Designing an antibody Fv against a bacterial antibiotic biosynthesis monooxygenase

A phenylalanine projecting from a helix was the most distinctive residue of this site on a bacterial antibiotic biosynthesis monooxygenase. An aspartate lay about one helical turn before it, and a lysine about two turns after. All structures and binding effects described here were computed estimates, and none was tested by experiment.

Target sequence: MGEIIVNAVLTVKAGLADQVFPILSTVYKATQNEPGCLRYTLHQSIENEHQFMLYEVYQDEAALEAHIASDHYKAYREQIELYLEDRQVTKYVEMTF

Starting Fv: VH: QVQLQESGPGLVKPSETLSLTCTVSGFSISLHPFHWVRQAPGKGLEWLGVIILFGRTFYNTPFTSRLTISVDTSKNQFSLKLSSVTAADTAVYYCARESKEEPTHWGQGTLVTVSS VL: EIVLTQSPDFQSVTPKEKVTITCRASQSVGKNLHWYQQKPDQSPKLLIKHVSTLESGIPSRFSGSGSGTDFTLTINSLEAEDAATYYCQQNLGLEWTFGQGTKLEIK

Predicted structure:
């Protein structure tokens, strides 16, 4: 299986969006240092300021597992939980024609 | 080519508000974090704060009650206001751009002296 | 807050010597650590980004190493023009912090 794409949609509790920027910026920047992470981009919805989306690309399954095992991932998950209403994570592979 | 230039009054009286503008050329300011940093004479570099997408600001803790950073996208400028200044706020003030997790560009700095 | 502590604060050096400046972070910053050179009456000049990547136009006598919490800037054969103050800087989160600076003077 080739590259693994991850889409993580985070819905922050009303009024708490300001609290997640430090948490998200830290995991965003730390993940840029992972050799197996090919892309890691953070997005805020223009329609709902409390909704964020991470678009992530890993070279293979082992690279994704390394990300999940990392200290910066674990810290982000622990720190952000208080602020989240919902978190939906879906993995994809790219289709070509 | 990206360039940053600080501007504003070089002299501010105690208890008044220090107001500076950073003019950015060669790039739209809406896409990247922009920072303010200062350096008191003979001292080190001190981070003041950052403005990011949608005008969100984050400030160094000692300055949270006195500091306002704002953006004017139509003029491609962002600004610093520091209220209730004292002689301790005398410094060279720099604006700086961050891109791709790197500090990429600095202004030349502008000296602001707080004196009666 | 991530505190960066540089060592030494000041060093008087002879040209052609190898000079080592250290930076220690109070918690891991990964590779989000950068080095600046500042000469009198000038803005800080980026020397090294992401621990070890030399900025364009910087002489090869400058190098950086380290990871996590312990970082080193090395000047392998000091030139007179290298007399300056050097700062480390981290940008892991939204906040920047700087080391207190290391001043190098020529003997």
């Amino acid at each position: 299986m080739g590259e693994i794409i991850v889409n993580a949609v985070l819905t922050v509790k009303a009024g708490l969006a300001d609290q997640v920027f430090p948490i998200l910026s830290t995991v965003y920047k730390a993940t840029q240092n992972e050799p197996g992470c090919l892309r890691y981009t953070l997005h805020q919805s223009i329609e709902n300021e409390h909704q964020f989306m991470l678009y992530e690309v890993y070279q293979d399954e082992a690279a994704l597992e390394a990300h999940i095992a990392s200290d910066h991932y674990k810290a982000y998950r622990e720190q952000i939980e208080l602020y989240l209403e919902d978190r939906q994570v879906t993995k994809y592979v790219e289709m070509t024609f | 080519q990206v360039q940053l230039q600080e501007s504003g009054p070089g002299l501010v009286k105690p208890s008044e508000t220090l107001s500076l503008t950073c003019t950015v050329s060669g790039f739209s300011i809406s896409l990247h974090p922009f920072h303010w940093v200062r350096q008191a004479p003979g001292k080190g570099l001190e981070w003041l704060g950052v403005i990011i997408l949608f005008g969100r600001t984050f400030y160094n803790t000692p300055f949270t009650s006195r500091l306002t950073i704002s953006v004017d996208t139509s003029k491609n400028q962002f600004s610093l206001k520091l209220s209730s200044v004292t002689a301790a706020d005398t410094a060279v003030y720099y604006c700086a751009r961050e891109s791709k997790e790197e500090p990429t560009h600095w202004g030349q700095g502008t000296l602001v002296t707080v004196s009666s | 807050e991530i505190v960066l502590t540089q060592s030494p604060d000041f060093q008087s050096v002879t040209p052609k010597e190898k000079v080592t400046i250290t930076c220690r972070a109070s918690q891991s910053v990964g590779k989000n650590l950068h080095w600046y050179q500042q000469k009198p009456d000038q803005s800080p000049k980026l020397l090294i980004k992401h621990v070890s990547t030399l900025e364009s136009g910087i002489p090869s006598r400058f190098s950086g190493s380290g990871s996590g919490t312990d970082f080193t800037l090395t000047i392998n054969s000091l030139e007179a023009e290298d007399a300056a103050t050097y700062y480390c800087q981290q940008n892991l989160g939204l906040e920047w912090t700087f080391g207190q600076g290391t001043k190098l003077e020529i003997k």

Numbering is sequential along each chain. Binder residues are marked VH or VL, and unmarked residues belong to the target.

At the start, VH I52, VH R56 and VH F58 of CDR-H2 gathered around the phenylalanine, F21, together with VL L94 of CDR-L3. Salt bridges joined VH R56 to D18 and VH E98 to K29. Each round modified the best design so far, called the current lead.

Round 1. The replacement VL K31N, in CDR-L1, left predicted affinity about the same, and the starting design remained the current lead. The asparagine rested against N33 as the lysine had, which suggested that this contact needed neither a long side chain nor a positive charge.

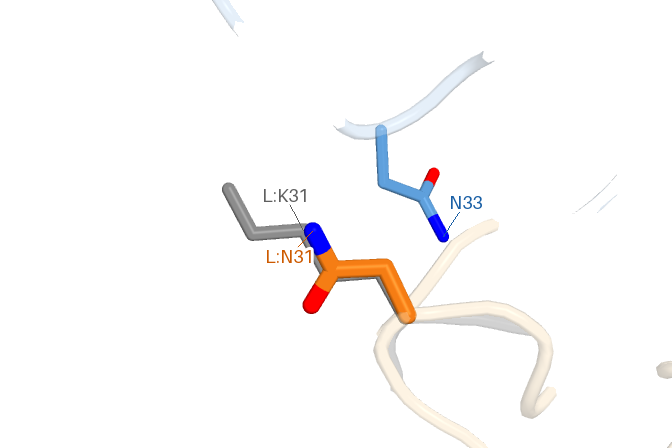
VL K31N beside target N33, with the old side chain in gray, the new one in orange and the target in blue. Throughout, dashed lines are the polar contacts of just the one model drawn; the discussion ignores those that don't recur across predictions.

Round 2. VH E101D in CDR-H3 and VL N91D in CDR-L3 were together computed to be favorable, and both were kept. The shorter VH D101 gave up the glutamate's hydrogen bond to Y28 and its packing against Y28, K29 and Q32. VL D91 retained a backbone hydrogen bond to K29, and VL N32 came against that lysine. An added negative charge near K29 may have outweighed the losses, but neither replacement was tried alone.

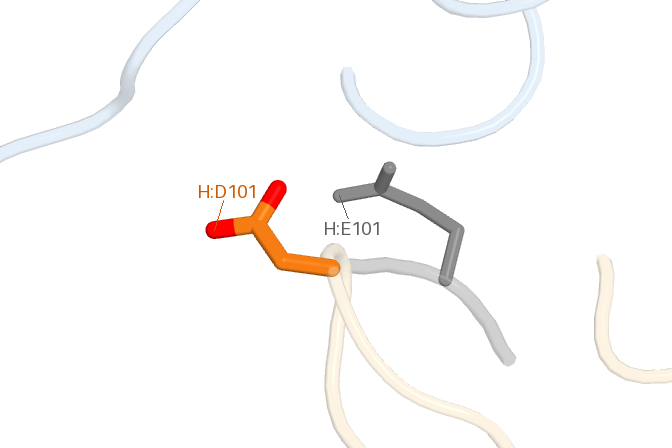
VH E101D, with the old binder laid onto the new pose and no target residue close enough to draw.

Round 3. With VH R56Q, VL L92K and VL G93Q, the Fv was far less likely to bind, by the model, and the set was dropped. No reliable complex emerged. In the current lead, VH R56 paired with D18 and E49, VL L92 lay against T26 and A30, and the VL G93 backbone bonded to K29. Lost salt bridges, a charge on a largely nonpolar patch and crowding in CDR-L3 were all possible causes.

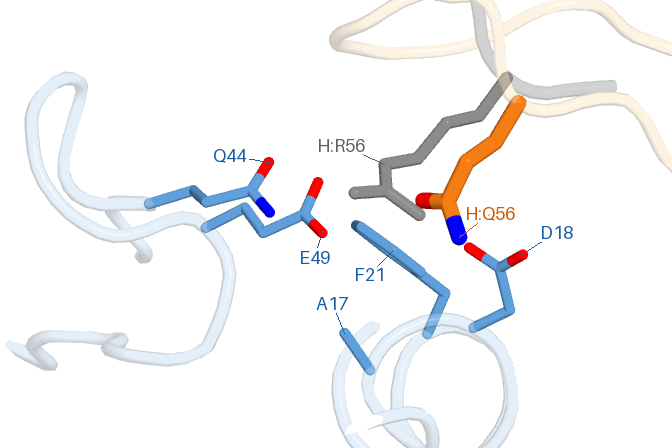
VH R56Q laid onto the earlier design's pose, among target A17, D18, F21, Q44 and E49.

Round 4. Predicted affinity was higher with VL G30L alone, which joined the current lead. The CDR-L1 glycine had made no lasting contact, whereas leucine reached A30. VL L92 also gained packing against K29, while VL K31 lost its packing with N33 and VL N32 with K29. Covering the alanine's methyl group with a nonpolar side chain probably supplied the benefit.

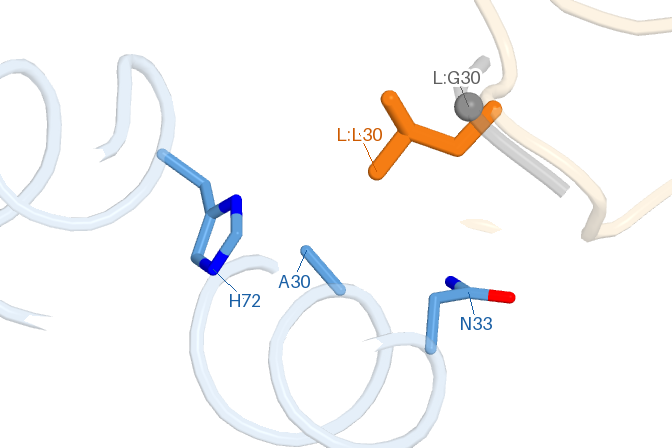
VL G30L with target A30, N33 and H72.

Round 5. The CDR-H2 replacements VH I52T, VH L53P and VH F58Y were disfavored by the calculation and discarded. Threonine and tyrosine both stayed against F21, and the tyrosine added a hydrogen bond to the D18 backbone. However, VH F54 left Q44, VH R56 lost its salt bridge to E49, and VL L92 left T26. Proline restricts the backbone and may have reshaped the loop, although its effect was not isolated.

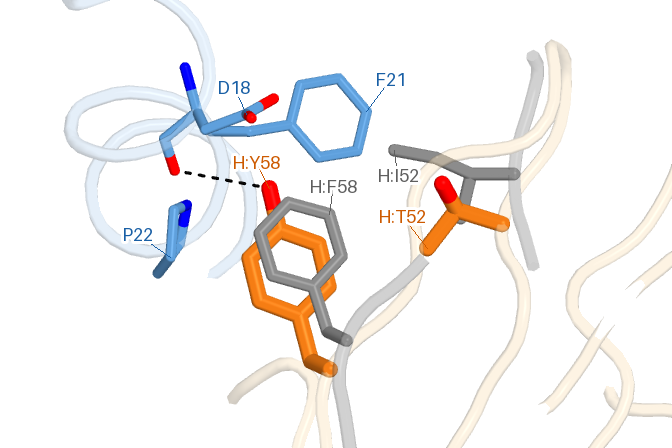
VH F58Y and VH I52T with target D18, F21 and P22.

Round 6. Combining VL L30I with VL G93V was computed to be roughly neutral, so the current lead stood. Isoleucine reached N33 as well as A30. Valine lost the glycine's backbone hydrogen bond to K29 and only grazed T26 and K29, while VL L94 lost its F21 contact and its backbone bond to S25. The gain and losses may have offset each other.

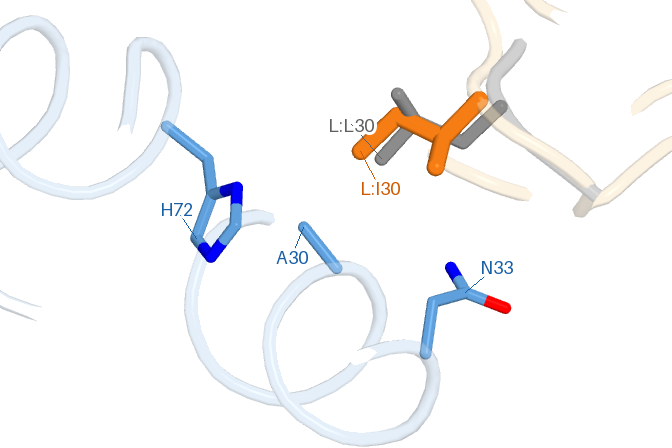
VL L30I with target A30, N33 and H72.

Round 7. VH R56Y with VL N32W lowered predicted affinity, and neither was kept. Tyrosine lay against D18 and F21 and hydrogen-bonded to E49, but could not reproduce the arginine's salt bridges. The CDR-L1 tryptophan preserved a hydrogen bond to N33, added one to the K29 backbone and leaned on K29 and Q32. The added contacts perhaps failed to repay the lost charge pairing.

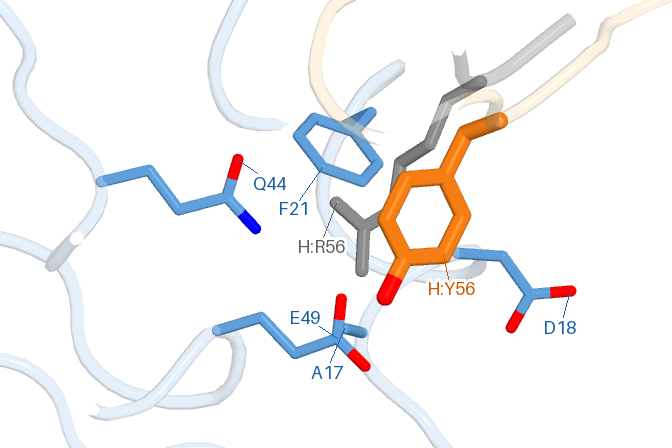
VH R56Y among target A17, D18, F21, Q44 and E49.

Round 8. VL G93A left the Fv about as likely to bind, by the model, and was not adopted. As in round 6, the backbone hydrogen bond to K29 disappeared, and VL L94 lost its F21 contact and its bond to S25. Since alanine merely brushed T26 and K29 in return, those interactions appeared to be dispensable.

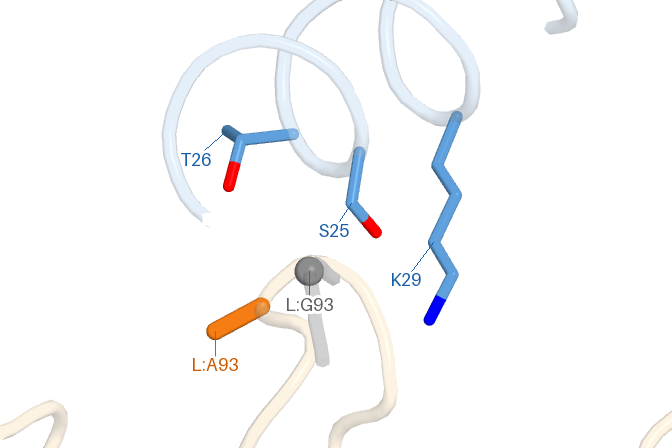
VL G93A with target S25, T26 and K29.

Round 9. VH I52T, VL G93V and VL E95P were favored by the calculation, and all entered the current lead. Threonine held on to F21, valine traded the K29 backbone bond for a faint touch on T26, and VL position 95 made no stable contact before or after. Elsewhere, VH V50 met F21, VH R56 bonded to the E49 backbone and the VL L92 backbone bonded to T26, while VL L94 left S25. Proline might have stiffened CDR-L3 in a useful shape, but the credit belonged to the combination.

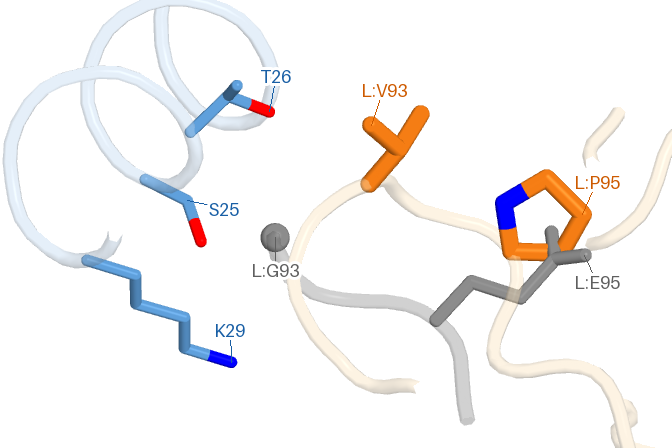
VL G93V and VL E95P with target S25, T26 and K29.

Round 10. The pair VH R56S and VL L94I was computed to be unfavorable and was set aside. Isoleucine covered F21 and P22 as leucine had. Serine, however, scarcely reached D18, where arginine had provided a salt bridge, packing against A17 and D18, and a bond to the E49 backbone. That loss of reach and charge was the likelier cause.

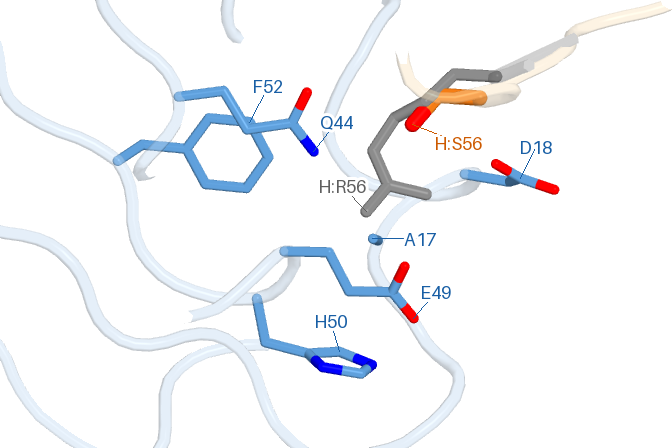
VH R56S among target A17, D18, Q44, E49, H50 and F52.

Round 11. After VH T52L, VL N32S and VL V93L, predicted affinity was far lower, and the current lead was unchanged. The Fv could not be placed with confidence, so its new contacts were unknown. The larger leucines may have crowded F21 and T26, and serine may have been too short to keep the asparagine's hydrogen bond to N33.

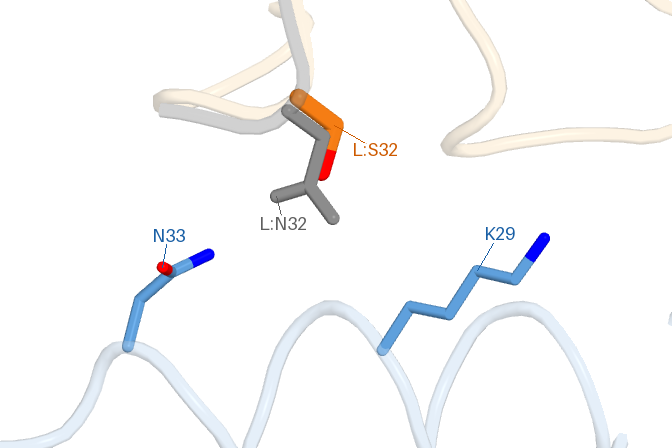
VL N32S with target K29 and N33.

Round 12. A variant carrying VH R56A, VL K31S and VL W96L was less likely to bind, by the model, and went no further. The VL positions had only marginal contacts before and after, with N33 and K29 respectively. Alanine lost the arginine's salt bridge to D18 and its bond to the E49 backbone, again pointing to VH position 56 as the probable source of the cost.

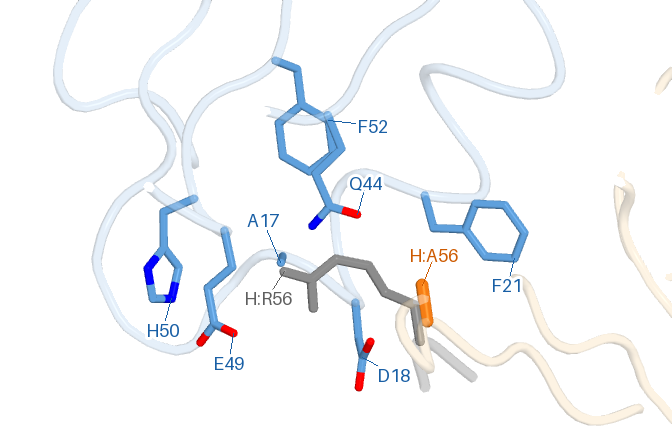
VH R56A among target A17, D18, F21, Q44, E49, H50 and F52.

Round 13. VH T52R and VH F58R were strongly disfavored by the calculation and were rejected. No dependable binding arrangement was found. Both original residues had lain against F21, and the phenylalanine against P22 too. Long, charged side chains probably suited this nonpolar surface poorly, and may also have repelled the nearby VH R56.

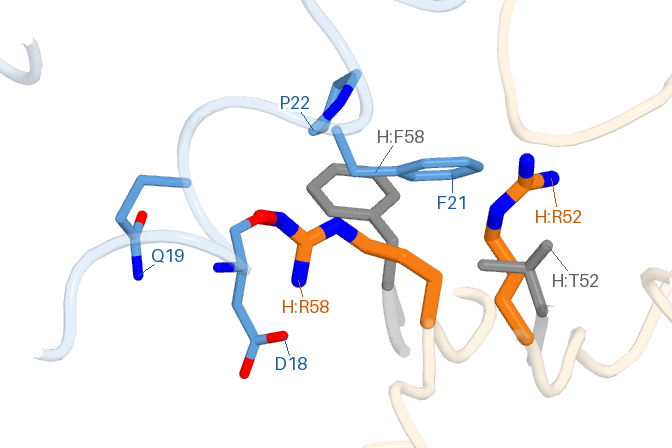
VH F58R and VH T52R with target D18, Q19, F21 and P22.

Round 14. VH P33L in CDR-H1 and VH F54L in CDR-H2 gave higher predicted affinity and were carried forward. VH L33 just reached F21, where proline had made no stable contact, and VH L54 took over the ring's packing against Q44 and I46. VH R56 gained contact with Q44 but lost its E49 backbone bond, and VL L94 left F21. These modest shifts did not clearly explain the gain.

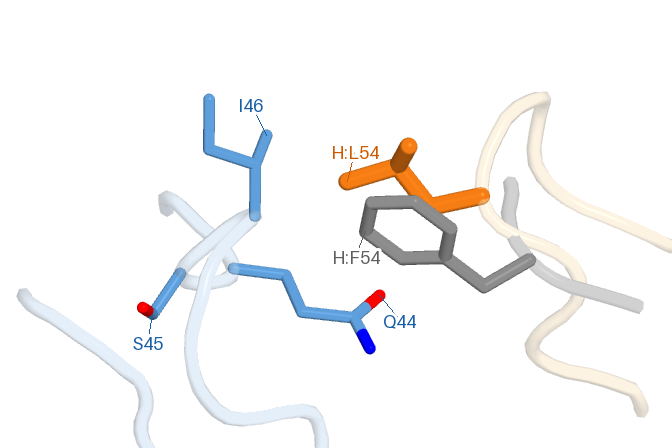
VH F54L with target Q44, S45 and I46.

Round 15. Introducing VH L33E and VL L92I was computed to be unfavorable, so both leucines stayed. Glutamate lost the light touch on F21. Isoleucine kept the backbone bond to T26 and the contact with A30, but no longer packed against T26 or K29, although VL L30 gained N33. Either a charge near F21 or the poorer fit of a beta-branched side chain could have been responsible.

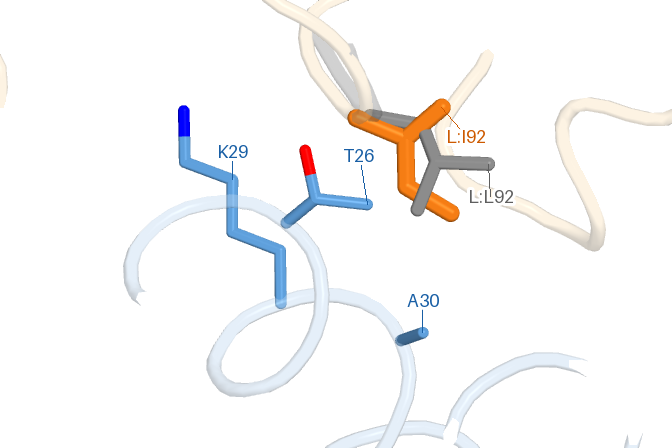
VL L92I with target T26, K29 and A30.

Round 16. VH R56T, VH T57A and VH F58Y made little difference to predicted affinity and were not retained. Threonine gave up the salt bridges to D18 and E49, but packed against D18 and F21 and hydrogen-bonded to Q44. Alanine lost a backbone bond to D18, tyrosine still covered F21 and P22, and VL L94 regained F21. The arginine therefore seemed replaceable in this setting, perhaps because other contacts compensated.

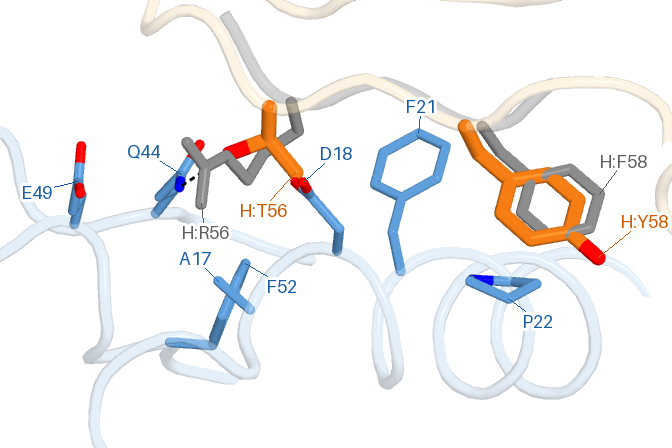
VH R56T and VH F58Y among target A17, D18, F21, P22, Q44, E49 and F52.

Round 17. VH L54S, VL L30R and VL K31Q made the Fv far less likely to bind, by the model, and the current lead stayed. The variant yielded no trustworthy complex. The leucines had covered Q44 and I46 at one side of the site and A30 at the other. Making both positions polar plausibly cost more than changing VL K31, which hardly touched N33 and had tolerated asparagine in round 1.

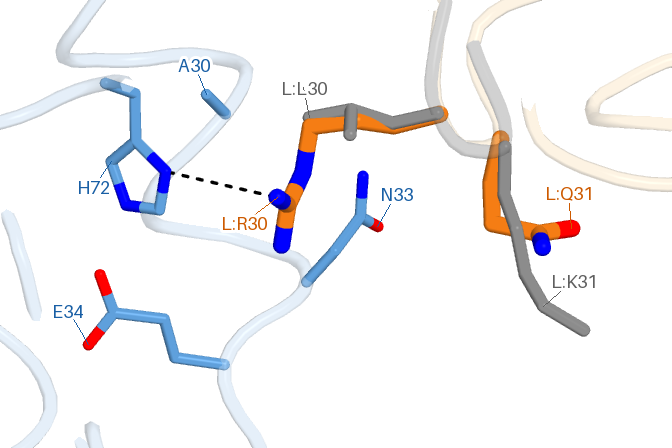
VL L30R and VL K31Q with target A30, N33, E34 and H72.

Round 18. The single replacement VH E98S, in CDR-H3, lowered predicted affinity, and the glutamate was retained. Serine made no lasting contact in place of the salt bridge to K29. Backbone bonds from VH T57 to D18 and from VL D91 to K29 also vanished, though VL D91 now packed against the lysine. The result suggested that K29 was better served by an acidic partner here.

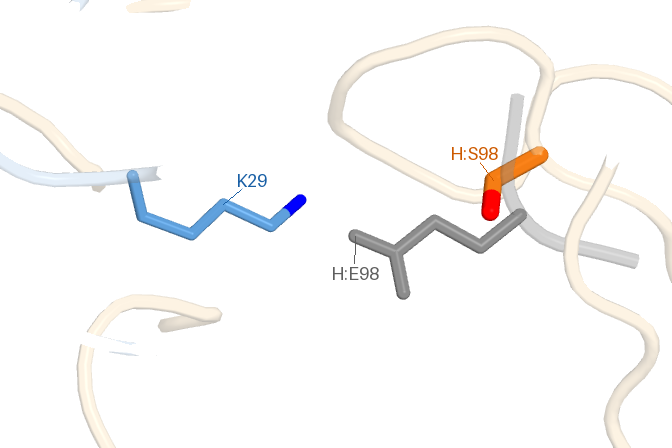
VH E98S with target K29.

The best design overall came from round 14, and its predicted affinity was far higher than that of the start. It carried VH P33L, VH I52T, VH F54L and VH E101D, along with VL G30L, VL N91D, VL G93V and VL E95P, and its interface was modelled with confidence.

Final Fv: VH: QVQLQESGPGLVKPSETLSLTCTVSGFSISLHLFHWVRQAPGKGLEWLGVITLLGRTFYNTPFTSRLTISVDTSKNQFSLKLSSVTAADTAVYYCARESKDEPTHWGQGTLVTVSS VL: EIVLTQSPDFQSVTPKEKVTITCRASQSVLKNLHWYQQKPDQSPKLLIKHVSTLESGIPSRFSGSGSGTDFTLTINSLEAEDAATYYCQQDLVLPWTFGQGTKLEIK

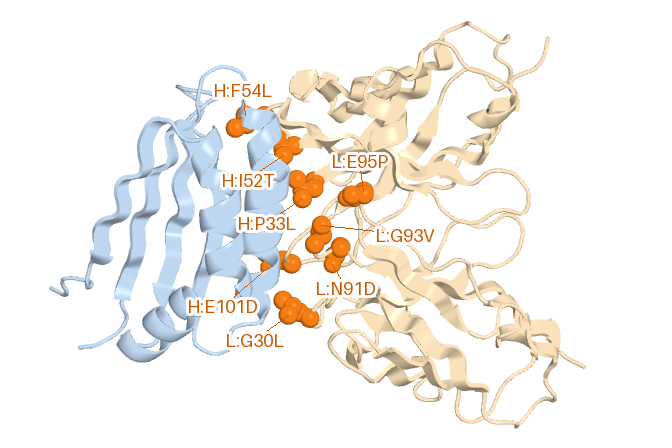
The whole final complex, with the target in pale blue, the binder in pale orange and the side chains that differ from the start as orange spheres.

Taken together, the predictions favored uncharged cover for the target's nonpolar patches. Around F21 and P22, this meant compact VH V50 and VH T52, an aromatic ring at VH position 58, and VL L94. On the flanks, it meant VH L54 against Q44 and I46, VL L92 against T26, K29 and A30, and an aliphatic residue at VL position 30 against A30. Only the last of these was shown to help by a replacement made alone.

The predictions also favored opposite charges for the target's charged residues. K29 formed salt bridges with VH E98 and VL D91 in the final model, while D18 and E49 paired with VH R56. Every variant lacking that arginine was disfavored except the neutral threonine combination of round 16, though all carried other changes.

VL position 31 tolerated asparagine, and VL position 93 accepted alanine or valine. The choices to avoid, by the model, were removing the acid at VH position 98 and combinations that put bulky residues at VH position 52 or VL position 93, or charged ones in place of the nonpolar residues facing F21, P22 and A30.